# Side-chain changes in a minibinder against a URO-D domain protein

The target was a uroporphyrinogen decarboxylase (URO-D) domain-containing protein from a marine sediment metagenome, with the sequence: MDMYYREKEINYLLDGITDFNVEISKKIVKLGIVDGLRTGDDVGAQGGMVISPEMFRKFFKKRYKKIWEIYKDKNLPIFHHSCGNIMEIIPDLIEIGLDVLTPIQPEAMDPKELSKRFGKRLSFLGGISTQSTLPFGIPQDVRNEIINRIKVLGRDNGYIISPSHEVTSDCKDENFIMLIKTLEGYKKGEINIS

The starting design was a 79-residue minibinder: MLSKDEKKYKKKMKKMNKLAEEKEKHPKKMKKQFDDLFDKMAKDSKSEDKKEEIKEMRKLFGQMIENFAFNNYWIVKSF

Predicted starting complex, target first:
Amino acid sequence: MDMYYREKEINYLLDGITDFNVEISKKIVKLGIVDGLRTGDDVGAQGGMVISPEMFRKFFKKRYKKIWEIYKDKNLPIFHHSCGNIMEIIPDLIEIGLDVLTPIQPEAMDPKELSKRFGKRLSFLGGISTQSTLPFGIPQDVRNEIINRIKVLGRDNGYIISPSHEVTSDCKDENFIMLIKTLEGYKKGEINIS
Amino acid sequence: MLSKDEKKYKKKMKKMNKLAEEKEKHPKKMKKQFDDLFDKMAKDSKSEDKKEEIKEMRKLFGQMIENFAFNNYWIVKSF
């Protein structure tokens, strides 16, 4: 992909978007009514990134940093949503201030590997399969997956349990009910993780 | 009747809603300029292979630009 043909013009447009978002961000944090920022992209597929890590670093990394730091300077967390396998840029996201990675599709990125490599520096949100467990499993599969994700993704820095994508009509009713029951039991301390 | 704190919160929410409108409208203008740039790049190309490359680049890079511009949400405090 040859993005360098009109790099000056592309950078001018990206800088315009960035500068505007920085100005808006300064105004919103001054109001004192936000608890954080959630950004998102679609740079990952299940087999890897759809734009190269080099293109992400060249065009987007520093610009995300400029926006994110407005919130980080006020001790507000940054959530970033990226579907698919983005393992190659997670170190870059951490470097520029990411706090919570979402949605953690287990089919795209192994939760055990994420926890091992990044669990001391990131929190995670998501991790419950919407492609296998919820549509095709049984209620015990759902409960077992939740327990496993808590053990793995919740080991070090923090984990917010959620489906990895929007729950649709292909989720079995008994599996959705078990998801809710297990989460409620965990909040009440009724589930042994050890 | 609203308390002093409730009135202050609602005033801040009103300001936030104006900022949210700006946040939606401003990037649409920049996105149009980006689309015009890619149209010009494709028009200036003299090769069908190069035109197809620009079309694929626009599809993938344009999605990233769209998310960078619009996929930004504030997590708002409850009163």

The binder's first helix lay along a largely hydrophobic target surface that included L13, I17, I24 and I28. Its second helix met the target's M55, F59 and F60, and a short strand paired with target residues D35 to R38. All structures and changes in binding described here were computed, not measured. Each candidate was built from, and compared with, the best design up to that point, called the working design.

## 1. M16→T/W74→L

In the binder's first helix, M16 touched the target's I28 and I33. On the strand, W74 lay against target I24, I28, V34 and Y71, hydrogen bonding to the tyrosine. The candidate was predicted to bind more loosely and was set aside. Threonine lost I28, while leucine lost I24 and the hydrogen bond. Either smaller side chain may have left this hydrophobic patch underfilled.

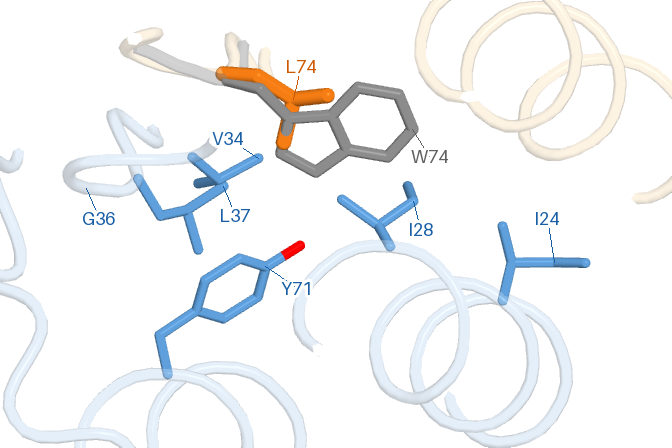
W74→L near target I24, I28, V34 and Y71, with the old side chain gray, the new one orange and target residues blue. In every panel, a dashed line is a polar contact in that particular model; the text goes by what most predictions agree on, which may be fewer bonds.

## 2. F34→N/K77→L

First-helix F34 rested on the target's L13. K77, in the loop after the strand, contacted target I33, V34 and D35, with a backbone hydrogen bond to I33 and a salt bridge to D35. With both replaced, predicted binding was about the same, and the working design stood. Asparagine still reached L13, and leucine kept only D35, now through a backbone hydrogen bond. Neither the ring nor the salt bridge appeared essential.

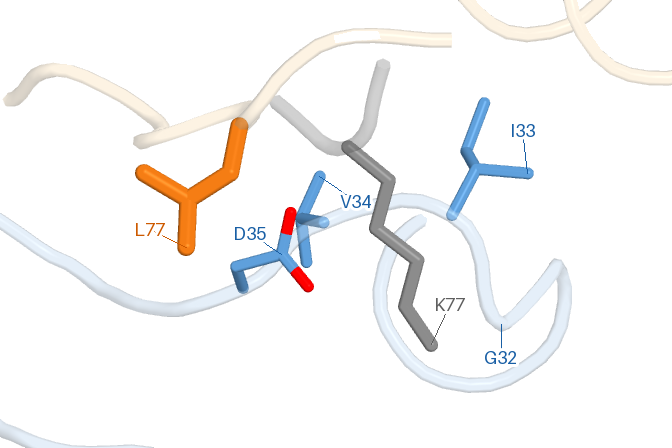
K77→L beside target I33, V34 and D35.

## 3. L19→F/I75→G

First-helix L19 touched the target's I24, K27 and I28, while the side chain of strand residue I75 covered target D35, G36 and F79. The modelled consequence was worse binding, and the pair was dropped. Phenylalanine exchanged I24 for L31. Glycine preserved the backbone pairing but lost the side-chain packing, and its flexibility may also have disfavored the strand.

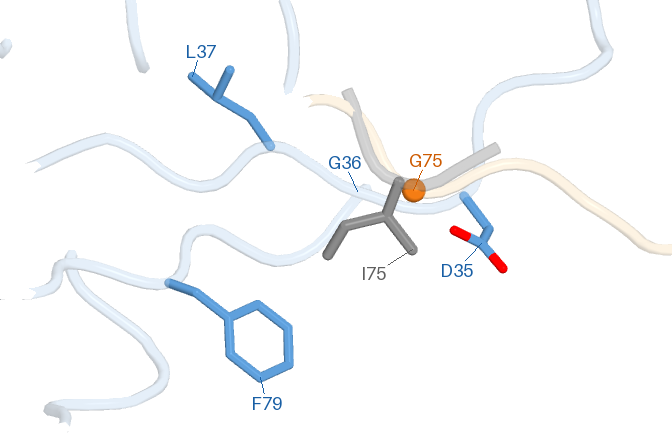
I75→G opposite target D35, G36 and F79.

## 4. F34→M/M57→F

Binder F34 contacted the target's L13, and second-helix M57 contacted target M1 and M3. With these changes, the modelled complex seemed more tightly bound, and it became the working design. Methionine retained L13, while the new phenylalanine lay against target M55. The ring plausibly extended the hydrophobic cluster around binder F61, although neither change was tested alone.

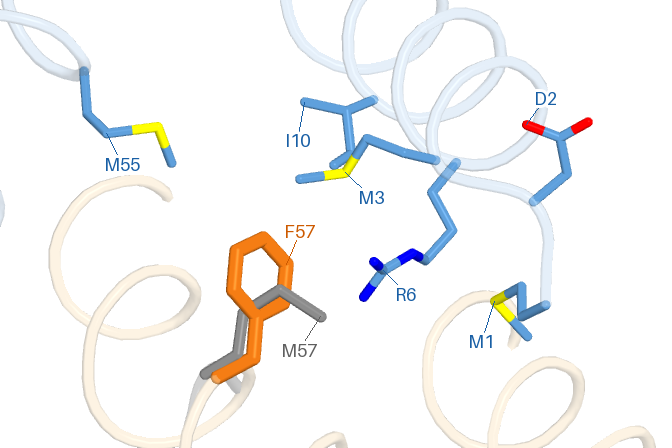
M57→F among target M1, M3, I10 and M55.

## 5. I65→E/K77→Y

Second-helix I65 sat against the target's L13, L14 and F60, and binder K77 held its salt bridge to target D35. The predicted outcome was a steep decline, so the candidate was discarded. The binder shifted, with glutamate meeting target I17 and tyrosine finding no steady partner. Placing a charge among hydrophobic residues was the likelier cause, since K77 had been replaced before without evident cost.

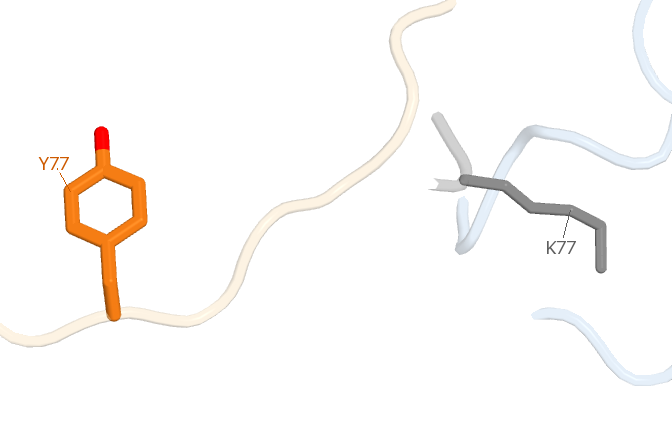
K77→Y, with the old binder laid onto the new pose and no target residue close enough to draw.

## 6. M30→Y/N67→H

M30, in the first helix, touched the target's L13 and I17, and N67, in the second, touched target D41. The model indicated severely impaired binding, and neither change was kept. Histidine hydrogen bonded to target D42, but tyrosine had no stable contact and the binder moved. One or both rings may have been too bulky for the original arrangement.

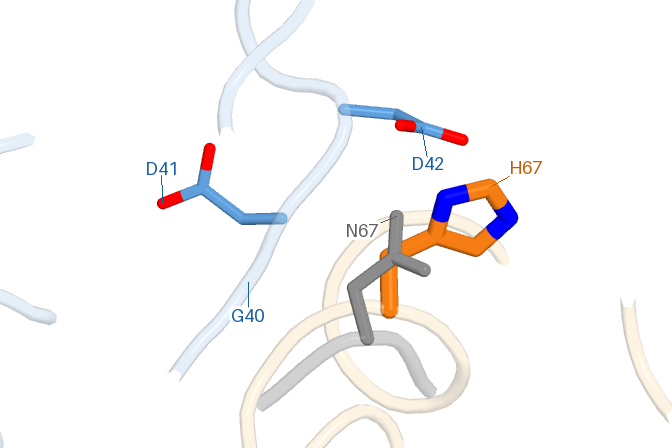
N67→H beside target G40, D41 and D42.

## 7. L19→S/F61→L

Binder L19 lay on the target's I24, K27 and I28, while second-helix F61 reached target I10, M55, F59 and F60. This candidate was predicted to be looser than the working design, which remained. Serine lost K27, and leucine retained only F60. Both changes removed nonpolar surface, and the reduced reach at position 61 suggested that the cluster needed a large side chain.

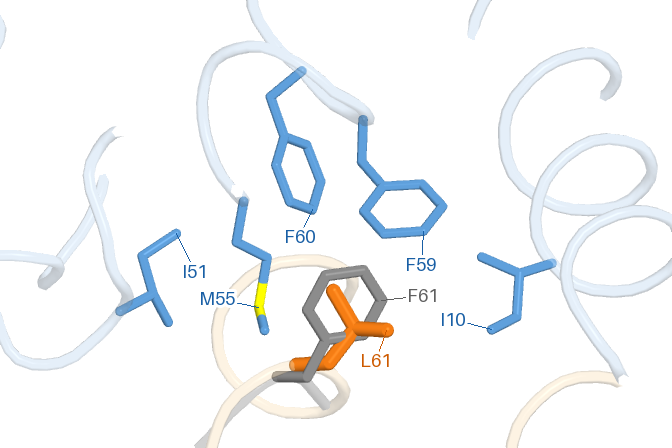
F61→L facing target I10, M55, F59 and F60.

## 8. F61→A/I75→L

Binder F61 occupied that same cluster, and I75 covered the target's D35, G36 and F79. Taking on both changes brought a large predicted loss of binding, and they were rejected. Leucine reproduced the contacts of isoleucine, whereas alanine made no lasting contact and nearby binder I65 lost target L13 and F60. The space vacated by the ring was probably the main cost.

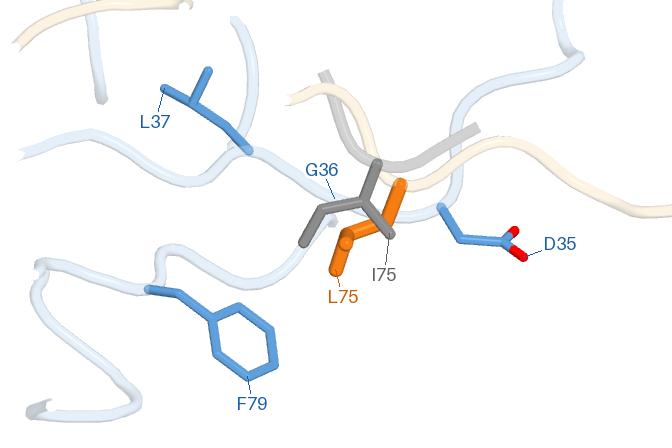
I75→L opposite target D35, G36 and F79.

## 9. K12→I/K77→V

First-helix K12 hydrogen bonded to the backbone of target L31 and touched I33, while binder K77 contacted target I33, V34 and D35. Predicted binding held, leaving the working design unchanged. Isoleucine kept only the I33 contact, and valine only a backbone hydrogen bond to D35. The polar interactions of both lysines apparently contributed little.

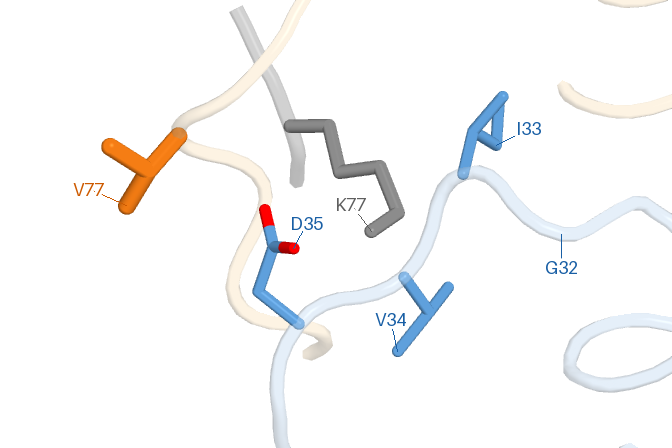
K77→V near target I33, V34 and D35.

## 10. K12→G/L60→V

Binder K12 met the target's L31 and I33, and second-helix L60 only grazed target V50 and I51. The modelled complex seemed about as tightly bound, and the changes were not adopted. Glycine largely gave up its contacts, while valine settled against V50 and I51. Either both effects were minor or they offset each other.

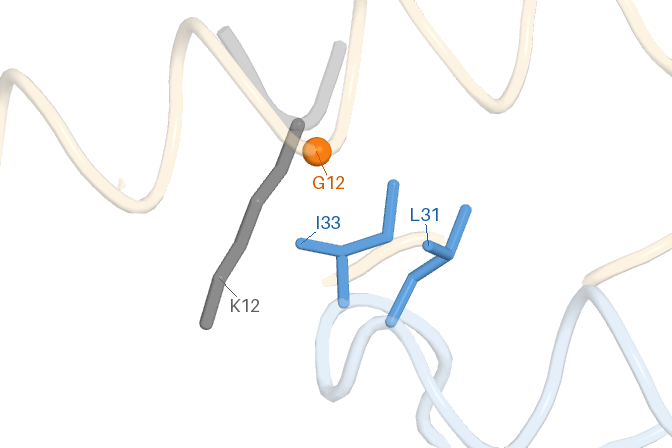
K12→G beside target L31 and I33.

## 11. E22→W/K23→L

In the first helix, E22 only brushed the target's F20, I24 and K27, and K23 touched I24. The computed outcome was a sharp decline, and the pair was abandoned. Tryptophan lay against F20 and I24, leucine moved to F20, and binder M30 lost target L13. The added hydrophobic contacts did not readily explain the decline.

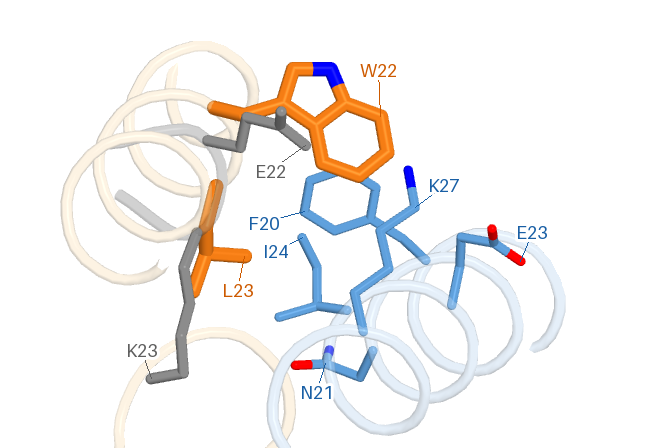
E22→W/K23→L near target F20, I24 and K27.

## 12. K12→F/K77→V

The two binder lysines engaged the target's L31 and I33 to D35, as before. The model pointed to greatly impaired binding, so the working design stayed. Phenylalanine touched I33, and valine bonded to D35 through its backbone. Candidate 9 differed only in having isoleucine at position 12, which implicated the phenylalanine. Its ring may have been hard to accommodate, though the contacts did not show why.

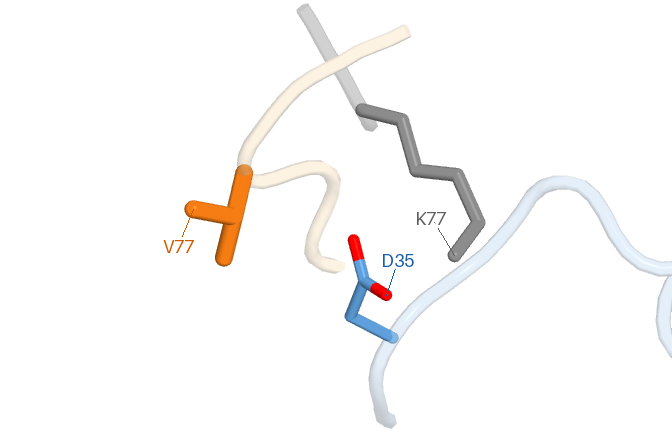
K77→V near target D35, with the old binder laid onto the new pose.

## 13. L37→I/W74→H

The binder's first-helix L37 touched target E9 and I10, and its W74 lay among target I24, I28, V34 and Y71. Predicted binding was on par with the working design, which was retained. Isoleucine added target L13, and histidine exchanged I24 for the target's own L37. Unlike leucine earlier, histidine preserved a ring and the hydrogen bond to Y71, perhaps explaining its tolerance.

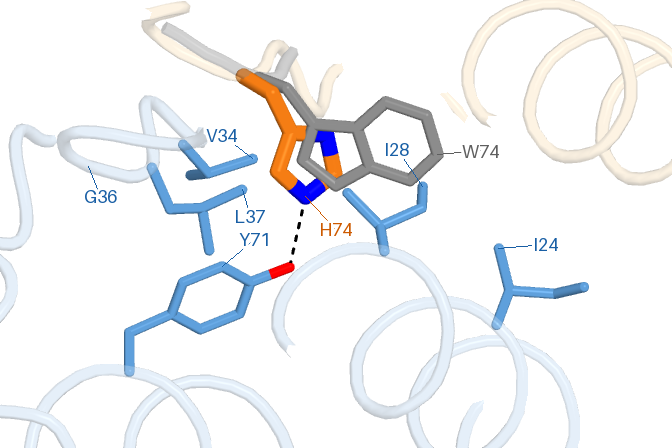
W74→H among target I28, V34, L37 and Y71.

## 14. H26→F/I65→L

First-helix H26 rested on the target's F20, and binder I65 on target L13, L14 and F60. Together the changes made no appreciable difference to predicted binding and were not carried forward. Phenylalanine added target G16, while leucine only skimmed L14, I17 and F60. Close packing at position 65 may have mattered less than remaining nonpolar.

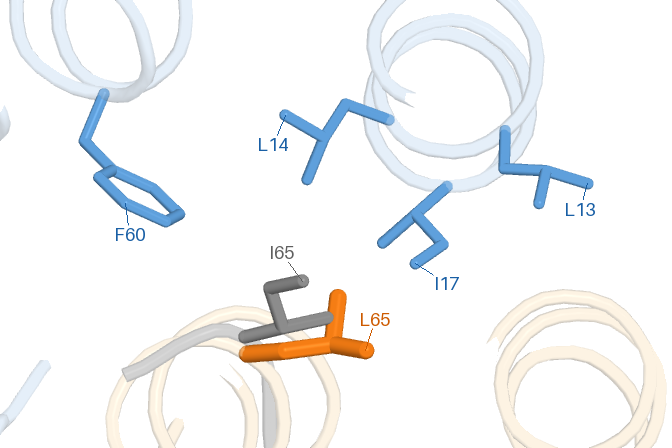
I65→L near target L13, L14, I17 and F60.

## 15. L60→E/I65→L

Binder L60 scarcely reached the target's V50 and I51, while I65 contacted target L13, L14 and F60. Predicted binding improved, and this became the working design. Glutamate hydrogen bonded to the backbone of target S52 and lay against M55. Leucine again made light contact, and binder M34 gained target I10 and L14. Since I65→L had brought no gain alongside H26→F, the new hydrogen bond was a plausible, though unisolated, source of the improvement.

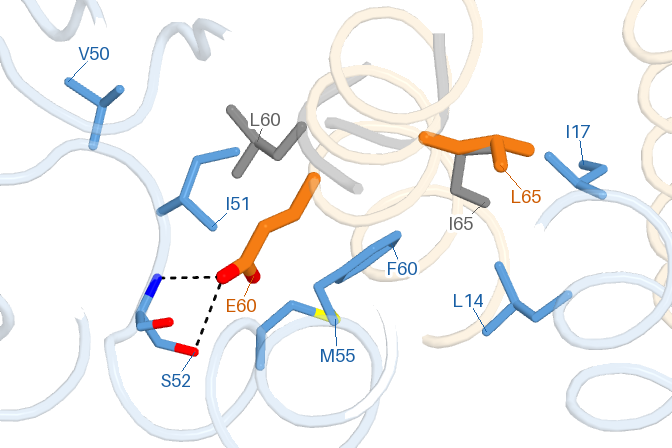
L60→E/I65→L with target L14, I17, S52, M55 and F60.

## The resulting design and the target's preferences

The best design overall carried F34→M/M57→F/L60→E/I65→L and was predicted to bind better than the start, with a confidently modelled interface: MLSKDEKKYKKKMKKMNKLAEEKEKHPKKMKKQMDDLFDKMAKDSKSEDKKEEIKEFRKEFGQMLENFAFNNYWIVKSF

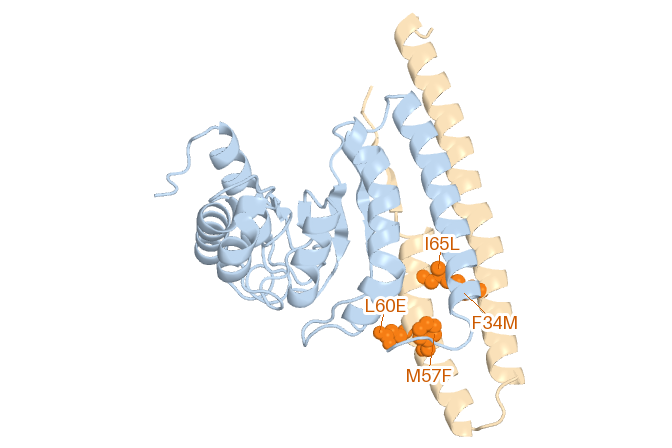
The final complex, with the target pale blue, the binder pale orange and side chains differing from the start shown as orange spheres.

The predictions favored a hydrophobic core with selected polar contacts, although paired changes left most individual contributions uncertain. On the binder's second helix, they favored phenylalanine at 57 and 61 against the target's M55 and F59, a nonpolar residue at 65, and glutamate at 60 reaching the backbone of target S52. Binder M64 and F68 also packed extensively but were never varied. On the first helix, the preferred designs kept M16, L19 and M30 along the target's hydrophobic surface, with methionine at 34. The strand kept its backbone pairing, with isoleucine at 75 and, at 74, a ring able to hydrogen bond to target Y71.

The binder's lysines at 12 and 77 appeared replaceable. The predictions argued against shrinking binder F61, charging position 65, removing the side chain at 75, or adding bulky rings at 12, 22 or 30.